# Editing a nanobody against a Streptomyces methyltransferase type 11 domain-containing protein

Target: MTDQFDQLAADWDTTRATGRDDPLCDAIARGGPLPAGPCLELGSGTGLFTPLLAAAFPTVISLDLSERMLRQAAGRSPRRVRADASRLPFPDASVAAVAAIDMLLFPTETARVLAPEGVLLWINQLGEDGPLYLPADDVAAALPGSWQATEAAAGWGSWAILRRT

Starting nanobody (the binder), with both chains numbered sequentially: QVQLVESGGGLVQAGGSLRLSCAASGFTFRISLAAWYRQAPGKEREWVAAITIKSARTKYADSVKGRFTISRDNAKNTVYLQMNSLKPEDTAVYYCYVLSLSDYWGQGTQVTVSA

Predicted structure:
């Protein structure tokens, strides 16, 4: 029973990628310059969006709490870490970008691991319909320090890129 | 506990109509999207229609556009699929799908369209 529906969930992930790529693609295309360096993908799941991030960043490190999801991501995401995003296993100022796609915001850890020129990609594939949605201004206000957002709607969703000011 | 209860399937002659229902309960986080999928014997499962719950944006597979309508009643936490102008090729088990923080599937309801 569970295995049959797990297969249907994997097919839905493929459908969501087809219908839900627009916000991430649009952010990469229109969000302004992205710093060179490693991108940390939070809550990567099956790695559906990892190839899109890999087109924009030289290294993508996928992070998820679920070992099963990381195993399913093997063909899409070669660098996978099982960890809790509330305590990221990375040094201060060590990554160029954090990508949070339909993910909880972890303001302290996100700001900590980002290099001074680093960016947060805050992507909501279903925009306000998503249960974890926060407006870009709320994200900026929650991050330690001073941040500004570039944002747009795309497809059924929205994106914001947050940069220190 | 999360539960999805599907109803409304059955046998109908070609050209007829059916309305499927999927009642959702037990979610900690609100539902963001619901969809219907179908699987005919010996075929791969295919997506049919989707609706976003808060804003009611809809999308349909080409094979059902103009014949099927997805809707929801947020007061009842229920999603509907109105199926008109049914064809024998619509014969399948129809599954309700719901997205919150994770995805959830119903057990399926049989739709059989006779010539």
């Amino acid at each position: 029973m569970t295995d049959q529906f797990d297969q249907l969930a994997a097919d839905w992930d493929t459908t969501r990628a087809t219908g839900r790529d627009d916000p991430l693609c649009d952010a990469i295309a229109r969000g302004g310059p992205l710093p060179a360096g490693p991108c940390l993908e939070l809550g990567s799941g099956t790695g559906l969006f990892t190839p899109l991030l890999a087109a924009a960043f030289p290294t993508v490190i996928s992070l998820d709490l679920s070992e099963r999801m990381l195993r399913q991501a093997a063909g899409r995401s070669p660098r996978r870490v099982r960890a809790d995003a509330s305590r990221l296993p990375f040094p201060d100022a060590s990554v160029a970008a954090v990508a949070a796609i339909d993910m909880l915001l972890f303001p302290t850890e996100t700001a900590r691991v980002l290099a001074p020129e680093g960016v947060l990609l805050w992507i909501n594939q279903l925009g306000e319909d998503g249960p974890l949605y926060l407006p870009a201004d709320d994200v900026a206000a929650a991050l330690p320090g001073s941040w500004q957002a570039t944002e747009a709607a795309a497809g059924w969703g929205s994106w914001a890129i947050l940069r220190r000011t | 506990q999360v539960q999805l209860v599907e109803s409304g399937g059955g046998l109908v002659q070609a050209g007829g109509s059916l309305r499927l229902s999927c009642a959702a309960s037990g979610f900690t986080f609100r539902i963001s999207l619901a969809a219907w999928y179908r699987q005919a014997p010996g075929k791969e499962r295919e997506w049919v229609a989707a609706i976003t719950i808060k804003s009611a944006r809809t999308k349909y597979a080409d094979s059902v556009k103009g014949r099927f309508t997805i809707s929801r009643d947020n007061a009842k936490n229920t999603v509907y699929l109105q199926m008109n102008s049914l064809k024998p090729e619509d014969t399948a088990v129809y599954y309700c799908y719901v997205l919150s923080l994770s995805d959830y599937w119903g057990q399926g309801t049989q739709v059989t369209v006779s010539a």

All structures and effects on binding here are computed predictions, not measurements.

## Round 1: R57L

Q: Does R57L weaken or strengthen predicted binding?

A: It weakens it. In CDR2, R57 forms a salt bridge with target D129, hydrogen-bonds to the backbone of target L126 and W156, and rests against W156. Leucine offers neither charge nor side-chain hydrogen bonds, which may be why the variant cannot be placed reliably. The starting design remains the running best.

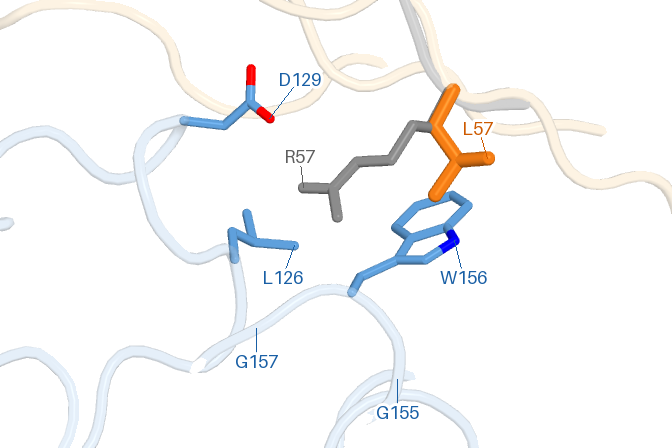
R57L laid onto the earlier pose near target L126, D129 and W156, with the old side chain gray, the new orange and target residues blue. In every panel, a dashed line is a polar contact in that particular model; the description keeps to bonds found in a majority of the models.

## Round 2: A50L/R57D/Y97L

Q: True or false: A50L/R57D/Y97L is predicted to bind less tightly than the running best.

A: True, much less tightly, with no dependable pose. A50 in CDR2 only grazes target W156, and Y97 in CDR3 has no steady partner. R57D brings a negative charge toward target D129, a plausible culprit, though these edits cannot be separated. None is kept.

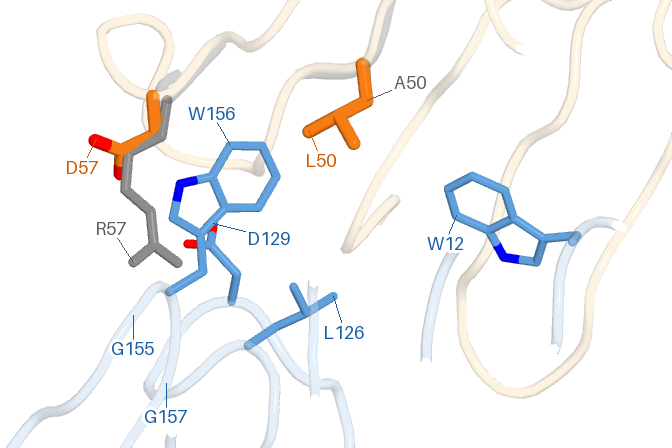
R57D and A50L laid onto the earlier pose near target L126, D129 and W156.

## Round 3: L33F/R57I/S100F

Q: Is L33F/R57I/S100F likely to improve, impair or maintain binding?

A: It likely impairs it greatly, and the placement is again uncertain. L33 in CDR1 sits against target L126 and W156, while S100 in CDR3 makes no regular contact. Isoleucine, like leucine, lacks R57's polar bonds, so the phenylalanines need not be at fault. All are dropped.

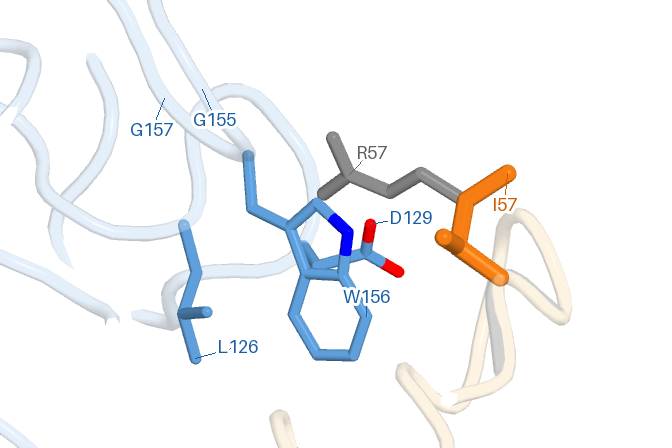
R57I laid onto the earlier pose near target L126, D129 and W156.

## Round 4: R30W/L99D

Q: Is R30W/L99D expected to hold the target as well as before?

A: Yes, and even better. In CDR1, position 30 trades hydrogen bonds to the backbone of target E128, D129 and G130 for ring contact with G130 and P131. In CDR3, D99 forms a salt bridge with target R20, which leucine only brushed.

The binder shifts: W47 and K59 reach target T18, and T52 gains a hydrogen bond to target D129 as K54 loses its backbone one. Either edit could contribute, and both enter the running best.

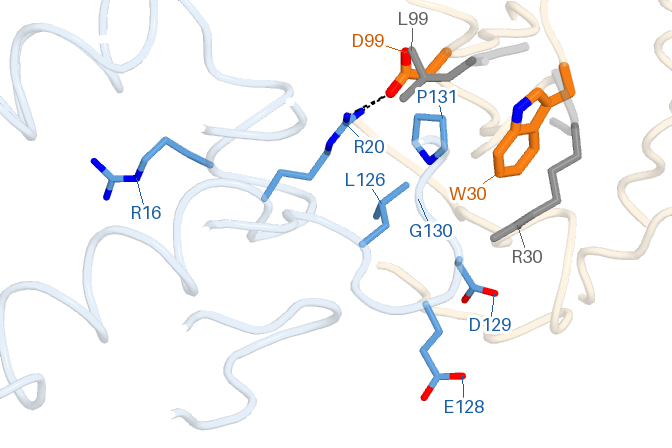
R30W and L99D with target R20, E128, D129, G130 and P131.

## Round 5: T52L

Q: Does T52L strengthen or weaken binding in the model?

A: It weakens it. Leucine at this CDR2 position still touches target D129 and W156 and adds L126, but lacks threonine's hydrogen bond to D129. Binder R57 also loses its bonds to target D129 and L126, and W30 leaves target P131. A small hydroxyl side chain seems to suit this polar cluster better, and T52 stays.

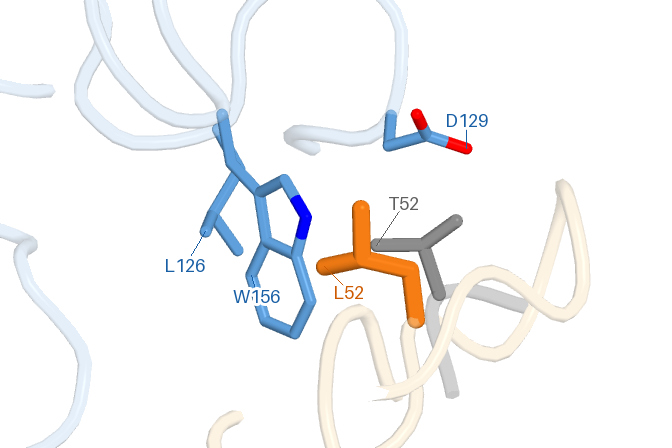
T52L with target L126, D129 and W156.

## Round 6: F29M/I51V/K54I

Q: True or false: F29M/I51V/K54I has lower predicted affinity than the running best.

A: True. In CDR1, M29 loses phenylalanine's contact with target P131. In CDR2, V51 gives up a faint touch on target W156, and I54 scarcely reaches target D129, where lysine lay close.

In the shifted pose, W30 and S32 bond to the target D129 backbone, but L33 leaves target W156 and framework Y37 leaves target T14. The losses apparently outweigh the gains, and the edits are discarded.

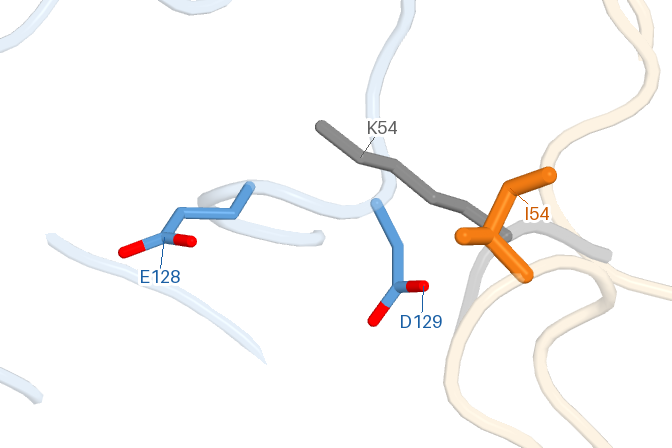
K54I with target E128 and D129.

## Round 7: T58V/K59Y/Y97E

Q: Would T58V/K59Y/Y97E be estimated to improve, impair or maintain binding?

A: It likely impairs it. In CDR2, V58 loses a marginal contact with target W156, while Y59 keeps W156 but lacks lysine's hydrogen bond to the target T18 backbone. E97 gains a salt bridge with target R20, yet the binder moves, pulling Y37 from target T14 and F29 from target P131. The new charge pair appears insufficient to compensate. Nothing carries forward.

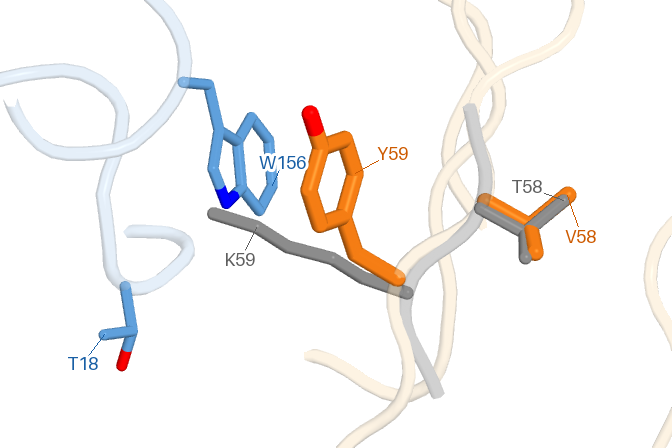
K59Y and T58V with target T18 and W156.

## Round 8: S32Y

Q: With S32Y, is the modelled hold on the target as good as before?

A: Yes, and better. Serine in CDR1 only skims target L126, D129 and P131, whereas tyrosine lies against G130 and P131. Glycine and proline offer a surface that plausibly suits a flat ring. The gain comes despite a shift that takes F29 and W30 off target P131 and breaks Y37's hydrogen bond to target T14. S32Y joins the running best.

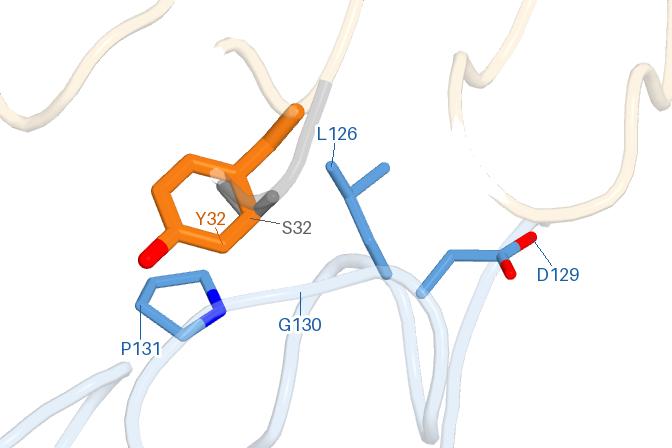
S32Y with target L126, D129, G130 and P131.

## Round 9: R57G/K59S

Q: Does R57G/K59S weaken or strengthen computed binding?

A: It weakens it sharply, leaving no trustworthy pose. Both long CDR2 side chains lie against target W156, and glycine also removes R57's bonds to target D129 and the nearby backbone. Short replacements probably leave this patch unsupported. Both are rejected.

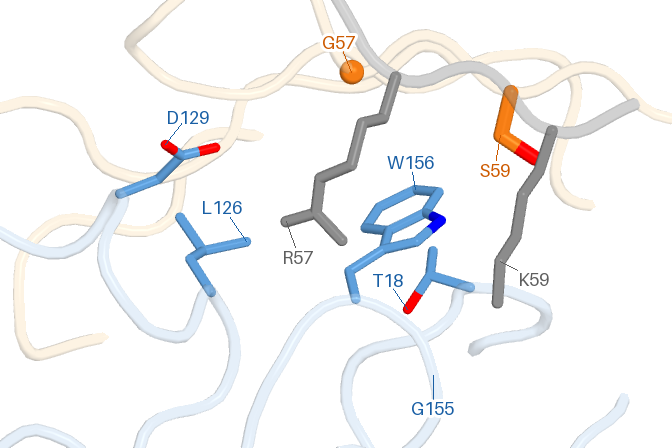
K59S and R57G laid onto the earlier pose near target T18, D129 and W156.

## Round 10: K59R/D99T

Q: True or false: K59R/D99T is expected to bind less tightly than the running best.

A: True. R59 keeps contact with target W156, adding a salt bridge to D22 and a hydrogen bond to the G155 backbone. T99 hydrogen-bonds to target R20, whereas D99 in the current pose merely brushes target L126. These richer contacts do not explain the decline. Neither edit is retained.

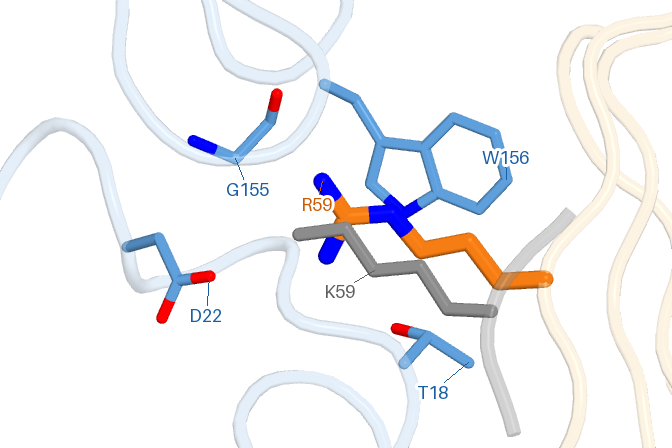
K59R with target D22, G155 and W156.

## Round 11: Y32S/D99L

Q: Is Y32S/D99L likely to improve, impair or maintain binding?

A: It likely impairs it severely. Restoring serine reduces the contact with target G130 and P131 to a graze, and L99, like D99, hardly meets target L126. As the binder shifts, W30 regains target P131 and L101 reaches target L132, but K54 leaves target D129. Round 8 points to the missing ring as one cause, and losing the negative charge near target R20 may add to it. Y32 and D99 stay.

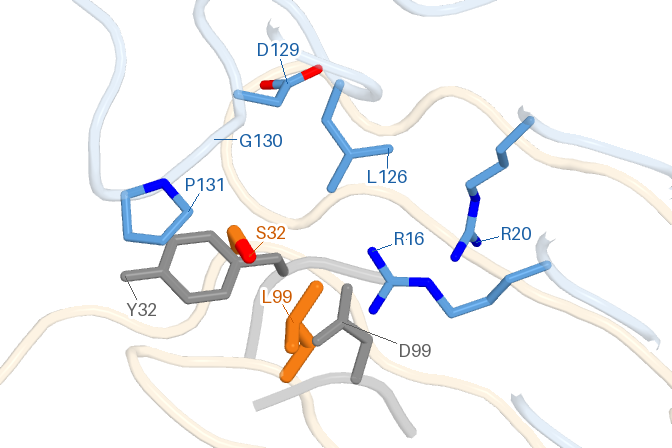
Y32S and D99L with target R20, L126, G130 and P131.

## Round 12: K59Y/L101E

Q: Is K59Y/L101E predicted to hold on as well as the running best?

A: No, less well. Y59 still meets target W156, but E101 in CDR3 loses leucine's contact with target P131, a nonpolar surface that probably disfavors a charge. The pose also changes, with W47 replacing T52 and R57 against target W156. Either edit could be responsible, and both are dropped.

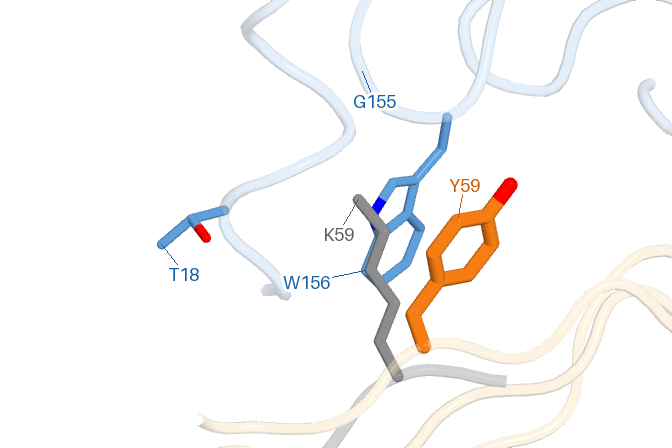
K59Y with target T18, G155 and W156.

## Round 13: K54D/T58V

Q: Does K54D/T58V strengthen or weaken predicted binding?

A: It weakens it greatly, and no pose is convincing. K54 lies against target D129, next to E128, so an aspartate here may be repelled. T58 has only a glancing contact with target W156, but its edit cannot be cleared of blame. The running best is unchanged.

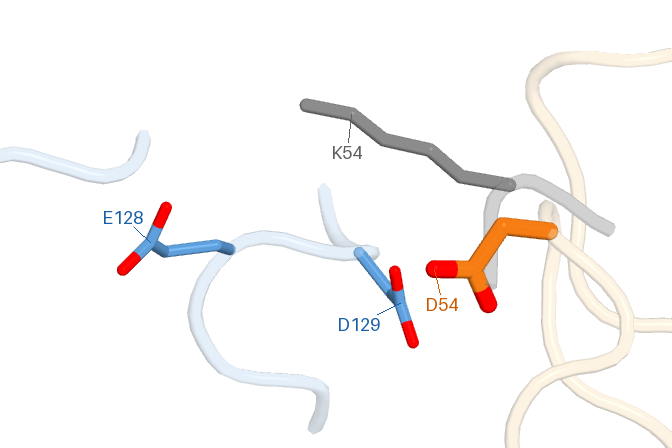
K54D laid onto the earlier pose near target E128 and D129.

## Round 14: K59A/D103E

Q: True or false: K59A/D103E binds less tightly in the model than the running best.

A: True, by a wide margin. A59 still touches target W156, though it has less surface to offer. In CDR3, D103 has no steady partner, while the longer E103 comes near target D11 and may be repelled. The pose moves, and both L33's contact and R57's hydrogen bond with target L126 disappear. Neither edit is kept.

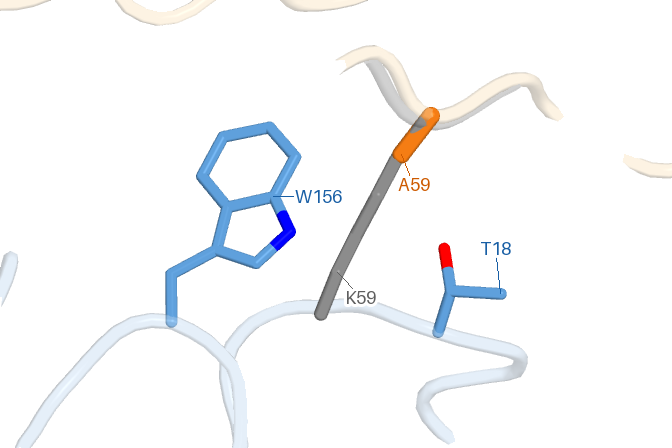
K59A near target T18 and W156, with the old binder laid onto the new pose.

## Round 15: A56G/Y97L/S102R

Q: Would A56G/Y97L/S102R be expected to improve, impair or maintain binding?

A: It likely improves it. L97 settles against target T14, which tyrosine did not steadily reach, and the unedited D103 gains a salt bridge with target R20, although W47 leaves target A17. Positions 56 in CDR2 and 102 in CDR3 make no steady contact before or after. Leucine's fit is a tempting explanation, but indirect effects from the others are possible. All three carry forward.

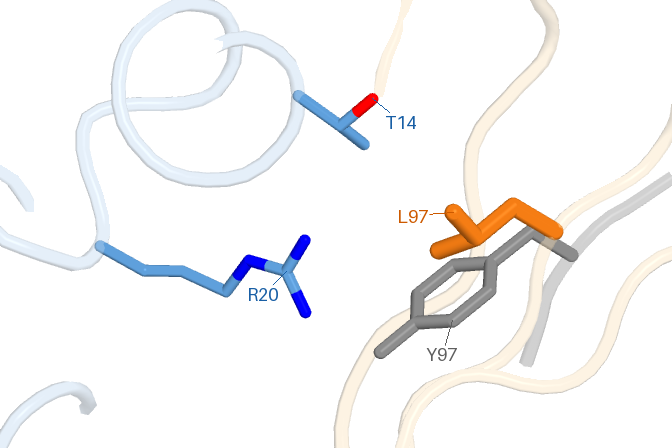
Y97L with target T14 and R20.

## The resulting design

The overall best is R30W/S32Y/A56G/Y97L/L99D/S102R, predicted to bind far better than the start, with a confidently modelled interface.

Its sequence: QVQLVESGGGLVQAGGSLRLSCAASGFTFWIYLAAWYRQAPGKEREWVAAITIKSGRTKYADSVKGRFTISRDNAKNTVYLQMNSLKPEDTAVYYCLVDSLRDYWGQGTQVTVSA

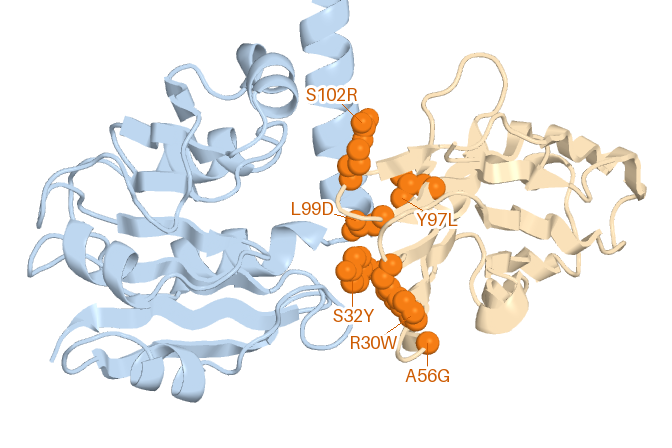
The whole final complex, with the target pale blue, the binder pale orange and side chains that differ from the start as orange spheres.

## What this target wants from a binder

The predictions favor a polar CDR2 around target D129: arginine at 57, small hydroxyl side chains at 52 and 55, and lysine at 54. Every variant lacking R57 loses a reliable pose. Binder L33, A50, T52, R57 and K59 surround target W156, and no variant replacing K59 comes out ahead, though each carries other edits.

Target G130 and P131 favor an aromatic ring at binder position 32, the only gain isolated by a single edit, with nonpolar L101 also against P131. Target T14 is met by binder Y37, L97 and W105, and target R20 by the acidic D99 and D103. These last preferences rest on modelled contacts and combined edits.

The predictions argue against trading the polar bonds at binder 52 or 57 for hydrophobic bulk and, more tentatively, against acidic side chains beside target D129, D11 or P131. An added salt bridge does not by itself ensure better predicted binding.